How do you grip a protein surface where acidic side chains sit among aromatic and aliphatic ones? Polar groups need partners to make up for the water they lose, while nonpolar groups need a close fit. That was the problem posed by this site on a zinc/iron-chelating domain-containing protein from Bacteroidota. All the structures and outcomes here were computed, so treat them as plausible predictions that no experiment has checked.

The target sequence: MSDSWRKKIFLEIRKKPGKQAEKVAFEAEKAVFEHTDCLGCARCCKGYNAILEEEDVIRISAHLKLEPHQFAATYMMVDEDDEWCLNGSPCPFLQADNKCSIYPVRPASCADYPHMGSPGLVNREELTLINADICPAVDEILLQIEKKLQDL

The starting 65-residue minibinder: PPRSMGGLSYYETKEELIEFDIRRLSLYLEAVERLIEAGASIEEVLAVAEKARAAIALIRRRLAQ

The predicted pose of the binder on its target:
């Protein structure tokens, strides 16, 4: 797949003031996910190990009625990039109907995936290109960002 | 595997990253202790012990930087 058009959109993002581009990206991500069928897809849950922050461990273990050490032993690992993440592929919380069994308390990294609507998108081009081959929403978000930036 | 880039790193300094790693190591050490107390199989205890060793290796890599 050619990445040239995606990279051109990132060039346009870099030309705009950072806060303006970040607002556009936030609104674009929100709009796309209002109409995205994640239950028909679940590709990120099938292919990635979500990164875990300390607060995720506390919140999720409490929800599962586990002590943090029980959660760590069952669900945590260090990945190849030296990040603490969920242990399992597909995700151990992905159900047969593609719903997440811990959705209300899911990791912050899952809530923010594909990481386009949060601050600093200009610094995540490489990550975004990787995610474009996984999550169908990424290309739609990029096209909405491009359109919104042209309207400024 | 994707990394979270949505927020700033929760651990901004080398020391903060190592402190987080130590807290994770402590969880695995507690898990080993509890499994031994519960009479878990040797295989089960070893699997968690390997996770603790991975956390130690990570701490060593960060200290060497």
């Amino acid at each position: 797949m050619s990445d040239s058009w995606r990279k051109k959109i990132f060039l346009e993002i870099r030309k705009k003031p950072g806060k303006q581009a970040e607002k556009v990206a936030f609104e674009a991500e929100k709009a796309v996910f209002e109409h995205t069928d994640c239950l028909g897809c679940a590709r990120c849950c099938k292919g990635y190990n979500a990164i875990l922050e300390e607060e995720d461990v506390i919140r999720i273990s409490a929800h599962l009625k586990l002590e943090p050490h029980q959660f760590a032993a069952t669900y945590m690992m260090v990945d190849e990039d030296d990040e603490w993440c969920l242990n399992g592929s597909p995700c151990p919380f992905l159900q047969a109907d593609n719903k997440c069994s811990i959705y209300p308390v899911r990791p912050a990294s899952c809530a923010d995936y594909p990481h386009m609507g949060s601050p600093g998108l200009v610094n995540r081009e490489e990550l975004t290109l990787i995610n474009a081959d996984i999550c169908p929403a990424v290309d739609e978000i990029l096209l909405q960002i491009e359109k919104k930036l042209q309207d400024l | 595997p994707p990394r979270s880039m949505g927020g700033l790193s929760y651990y901004e300094t080398k020391e903060e990253l190592i402190e987080f790693d130590i807290r994770r190591l402590s969880l695995y050490l507690e898990a080993v202790e509890r499994l031994i107390e519960a009479g878990a199989s040797i295989e089960e205890v070893l699997a968690v012990a390997e996770k603790a060793r991975a956390a130690i290796a990570l701490i060593r890599r960060r200290l060497a930087q």

The binder had an N-terminal loop followed by two helices, and the model could not place it on the target with confidence. Mutations always refer to the binder, and each design was built on and compared with the best one so far, which I'll call the reference.

The first design combined F20->N and Y28->A, and the model rated it less likely to bind. Both mutations removed aromatic rings from the first helix, but with no reliable pose before or after, I couldn't tie the decline to a contact.

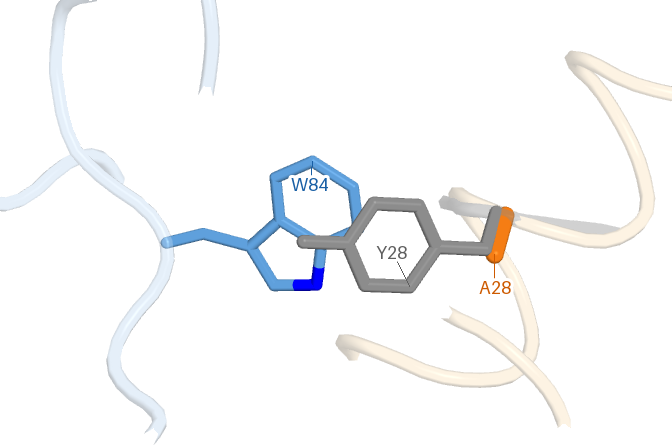
Y28->A near target W84, with the old binder laid onto the new pose; in close-ups the old side chain is gray, the new one orange and target residues blue. Here and below, any dashes link polar atoms that lie close in one sampled model; the text goes by what most predictions agree on, which may be fewer bonds.

F20->D with D21->M also lowered the predicted chance of binding. This moved a negative charge one position along the first helix and replaced a ring with a flexible nonpolar chain. The binder's placement stayed uncertain.

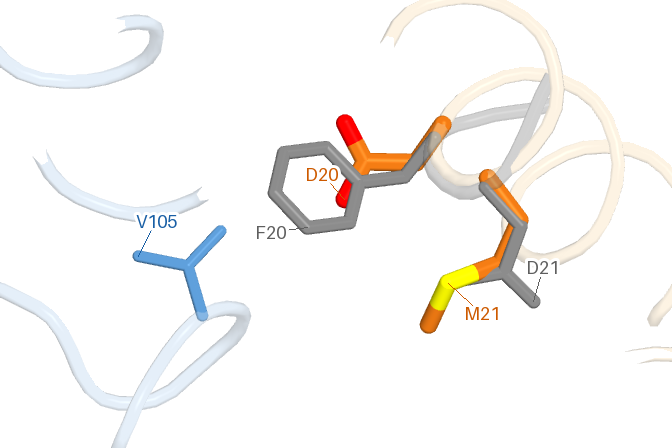
F20->D and D21->M with target V105, the old binder laid onto the new pose.

Next came F20->V and E30->D, again less likely to bind by the model. Valine and aspartate are both poorer helix formers than the residues they replaced, which may have mattered, but there were no dependable contacts to inspect.

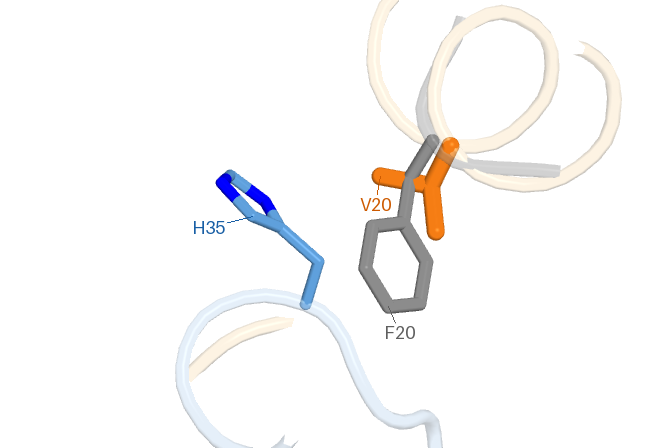
F20->V with target H35, the old binder laid onto the new pose.

Pairing Y11->E in the loop with Y28->W in the first helix made binding less likely in the model. The added charge and larger ring left the binder without a settled position, so the cause was unclear.

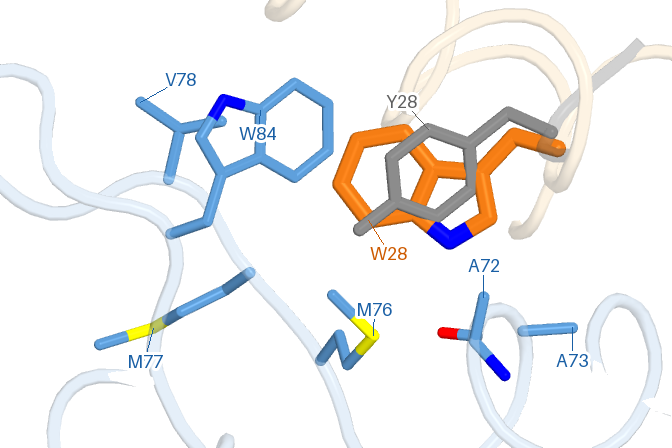
Y28->W with target A72, A73, M76 and W84.

P2->T in the loop and A55->E in the second helix gave a design predicted to be less likely to bind. It too lacked a trustworthy pose, and the starting sequence remained the reference.

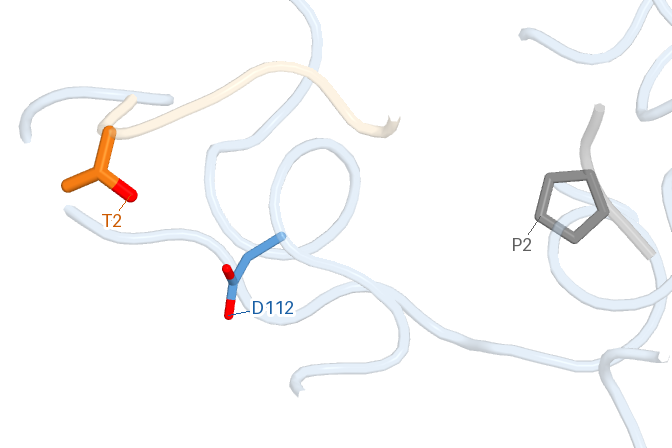
P2->T with target D112, the old binder laid onto the new pose.

R34->E, alone, made the binder far more likely to bind, by the model. A defined pose appeared, in which E34 on the first helix hydrogen-bonded to target H69 and Q70 and lay against the histidine. A carboxylate can accept hydrogen bonds from both side chains, whereas arginine is a donor. Removing a positive charge beside the histidine may also have helped. This design became the reference.

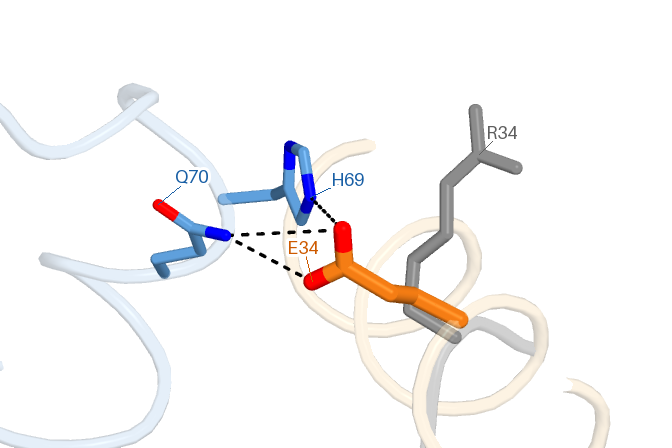
R34->E with target H69 and Q70.

With E30->F and A31->S, the model judged binding far less likely. Binder E30 had hydrogen-bonded to target H69, and both it and A31 had rested against that residue. Phenylalanine could not keep the bond, and serine put a hydroxyl into a close contact. Either could have been why the pose no longer held.

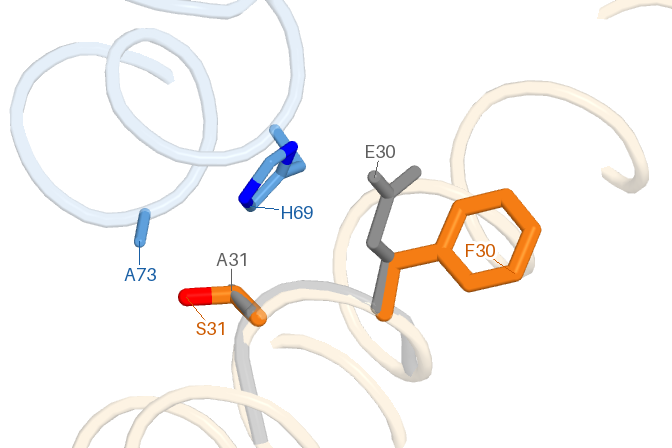
E30->F and A31->S with target H69 and A73.

L8->P together with E34->R was predicted to be less likely to bind. Loop position 8 had no consistent contact either way. The restored arginine still leaned on target H69 but lost the hydrogen bonds to H69 and Q70, the likelier source of the decline. Binder R24 also traded its contact with target E54 for a hydrogen bond to the backbone of target L52.

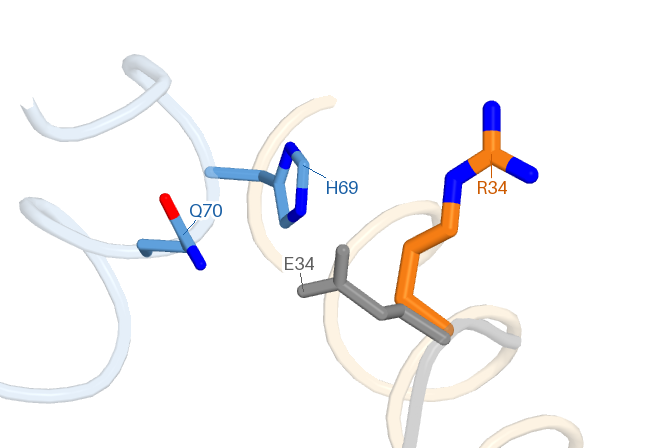
E34->R with target H69 and Q70.

The model found E30->Q with A54->K more likely to bind, and both mutations were carried forward. Q30 kept the hydrogen bond and close contact with target H69, so that interaction did not need a charge. Binder position 54, on the second helix, made no lasting contact before or after, while binder Y28 gained one with target M76. A less negative binder might suit this acidic site, but neither mutation could be credited separately.

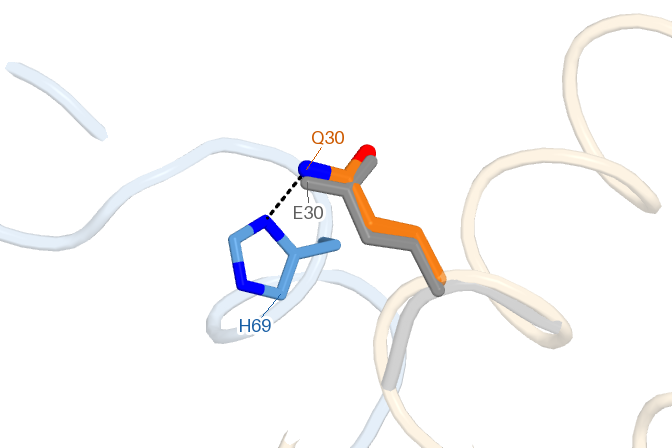
E30->Q with target H69.

R3->Q plus K51->E left the binder far less likely to bind in the model. In the loop, R3 had only grazed target D81, but K51 on the second helix had hydrogen-bonded to the backbone of target A73 and M76. Glutamate cannot donate to backbone carbonyls as lysine does, so I suspected position 51 in the loss of a reliable pose, although both mutations removed positive charge.

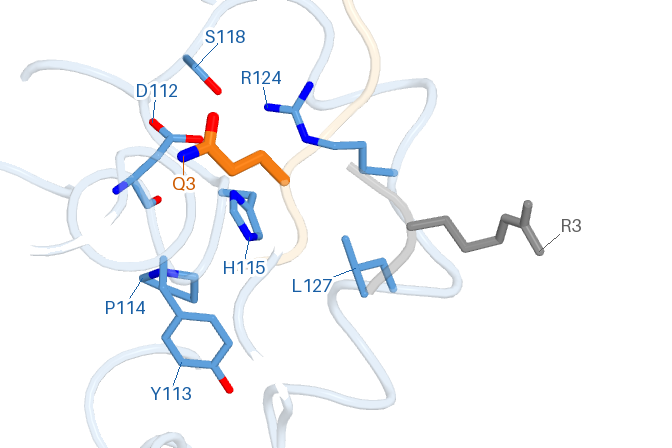
R3->Q with target D112, Y113 and H115, the variant laid onto the earlier design's pose.

For K51->T and A55->I, the prediction was a lower likelihood of binding. The short threonine lost lysine's backbone bonds and merely brushed target V78. Position 55 went from touching target W84 to touching V78, and the pose shifted. Binder M5 picked up target H115, and binder F20 reached target E54 and W84. Those gains apparently did not repay the losses, which included binder D21's hydrogen bond to W84 and the contacts of binder R24 and L27 with target M76 and A72, respectively.

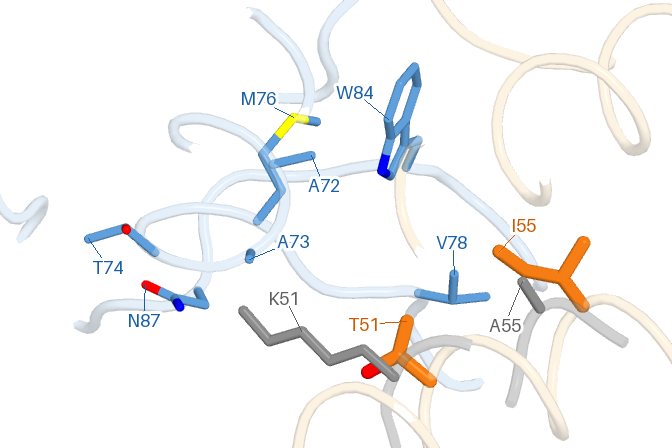
K51->T and A55->I with target A73, M76, V78 and W84.

The single mutation R61->L made binding far less likely, according to the model. R61 on the second helix had formed a salt bridge with target D82, and with leucine there the binder could no longer be placed reliably. Leucine suits helices well, so the missing charge pair was the natural explanation.

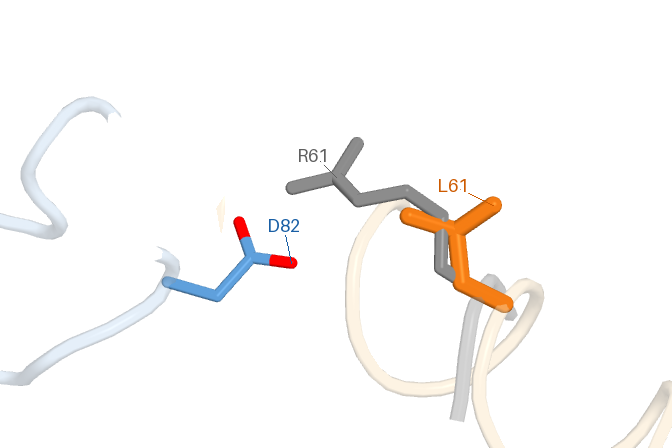
R61->L with target D82, the variant laid onto the earlier design's pose.

R24->F and L27->I, both in the first helix, came out far less likely to bind by the model. F24 kept arginine's contacts with target M76 and W84 and spread onto E53, E54 and V57, putting a nonpolar ring beside acidic side chains. I27 retained target H69 but lost leucine's contacts with P68 and A72.

Elsewhere, binder R23 gained a salt bridge to target E54. Binder Y28 exchanged contacts with target A73 and M76 for a hydrogen bond to the A72 backbone, and binder E34 lost its bond to target Q70. The ring's wider reach seemed to come with a poorer fit along the helix, though either mutation could have been responsible.

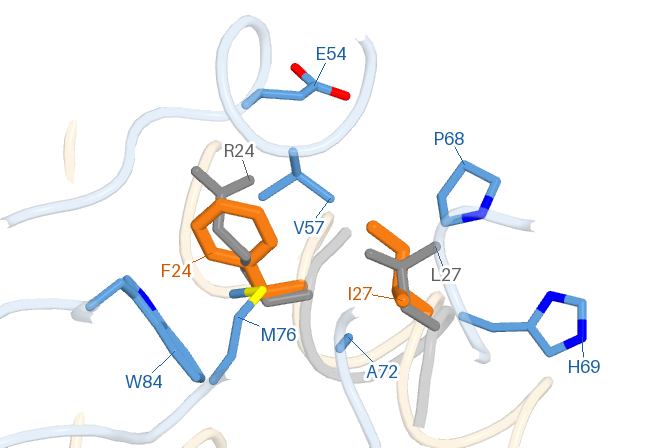
R24->F and L27->I with target E54, P68, H69, A72, M76 and W84.

Combining Q30->E and E34->R sharply reduced the modelled likelihood of binding. Both positions had hydrogen-bonded to target H69, with E34 also reaching Q70, and the pose now became uncertain. Since glutamate at 30 had bonded to H69 in an earlier reference, the evidence pointed mainly to position 34.

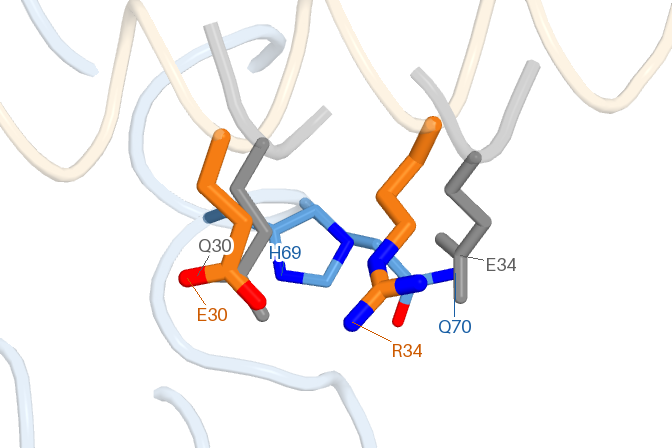
Q30->E and E34->R with target H69 and Q70.

A31->Q by itself was far less likely to bind, in the model's estimate. Glutamine kept alanine's contact with target H69 and added A73, but binder E34 no longer lay against H69, and binder Y28 lost target M76. I read this as a larger, polar side chain disturbing its neighbors in a snug spot.

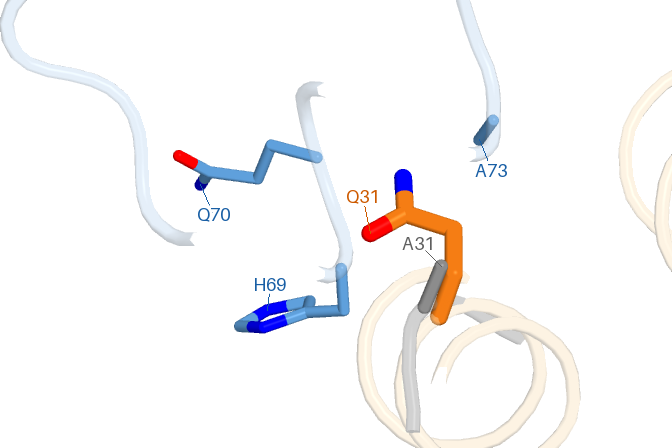
A31->Q with target H69, Q70 and A73.

F20->A with L25->W raised the predicted likelihood of binding, making this design the reference. Neither of these first-helix positions had held a steady contact before. Now A20 sat against target E54 and W25 lightly touched target W84. Binder R23 also settled against E54 and formed a salt bridge with it, while binder Y28 lost target A73. Removing the phenyl ring may have let the helix approach E54, but the two mutations were never separated. The earlier replacements of F20 had other partner mutations and no defined pose, so they made poor comparisons.

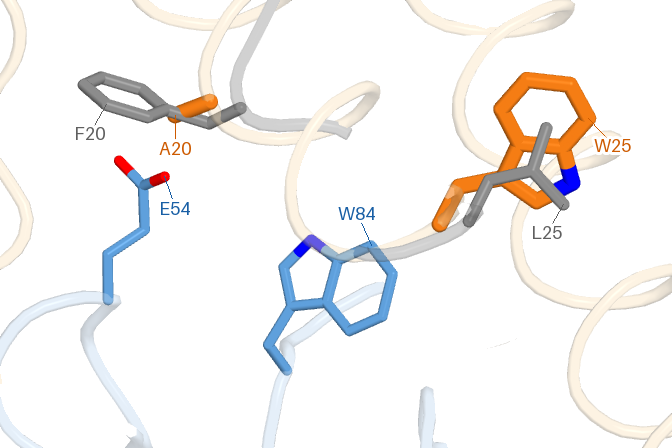
F20->A and L25->W with target E54 and W84.

The design with P1->K and A31->N was less likely to bind, by the model. Position 1 stayed free of lasting contacts. N31 touched target H69 and A73 and hydrogen-bonded to the H69 backbone. Binder Y28 regained A73, but binder L58 lost target W84. As with glutamine, extra contact at 31 came with a loss elsewhere, though a role for K1 could not be excluded.

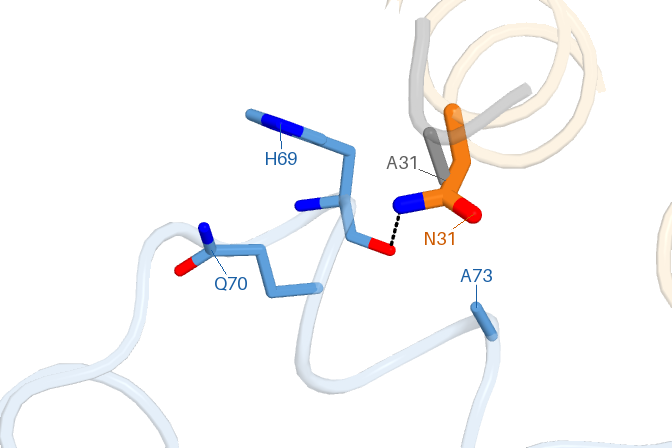
A31->N with target H69, Q70 and A73.

K51->Y, with no other mutation, was computed to be far less likely to bind. The lysine's bonds to the backbone of target A73 and M76 went, along with any dependable pose. Taken with the glutamate and threonine results, this suggested that the spot needed a long, slender, positively charged donor.

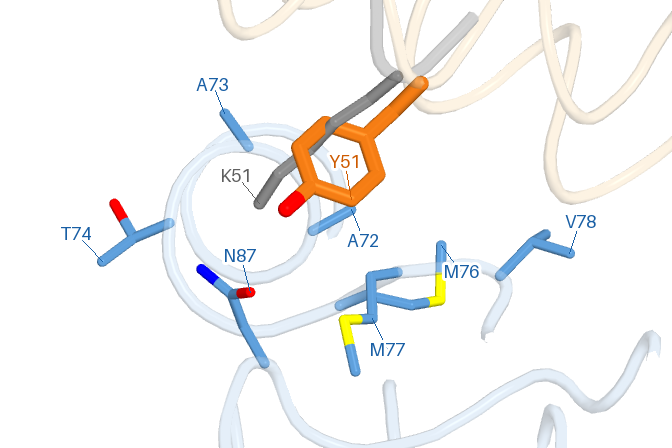
K51->Y with target A73, M76 and V78, the variant laid onto the earlier design's pose.

The best design overall carried F20->A, L25->W, E30->Q, R34->E and A54->K. It had a confidently predicted interface and was far more likely than the start to bind, by the model.

Its sequence: PPRSMGGLSYYETKEELIEADIRRWSLYLQAVEELIEAGASIEEVLAVAEKARKAIALIRRRLAQ

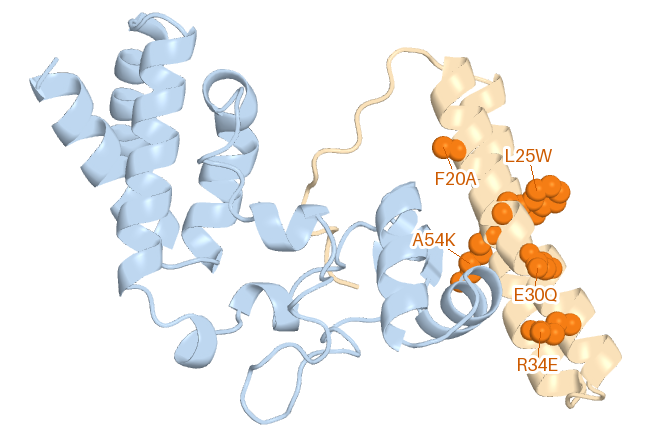
The whole final complex, with the target pale blue, the binder pale orange and side chains that differ from the start as orange spheres.

So what did this target want? The predictions most clearly favored three polar anchors on the binder: glutamate at 34 for target H69 and Q70, lysine at 51 for the backbone of target A73 and M76, and arginine at 61 for target D82. Around H69, they also favored a hydrogen-bonding side chain at binder position 30 and a small alanine at 31.

Between the anchors, binder R24, Y28, A55 and L58 gathered around target W84, and binder L27 fitted against target P68, H69 and A72. Binder A20 and R23 met target E54, in a design where A20 arrived together with W25. The binder's loop added contacts, notably M5 with target C44, Y48 and Y113, though their importance was not isolated.

The predictions argued against arginine at 34, larger polar residues at 31, and giving up the positive charge at 51 or 61. Swapping R24 and L27 together for aromatic and beta-branched residues was also disfavored. Additional contacts were generally a poor trade when they displaced the existing ones.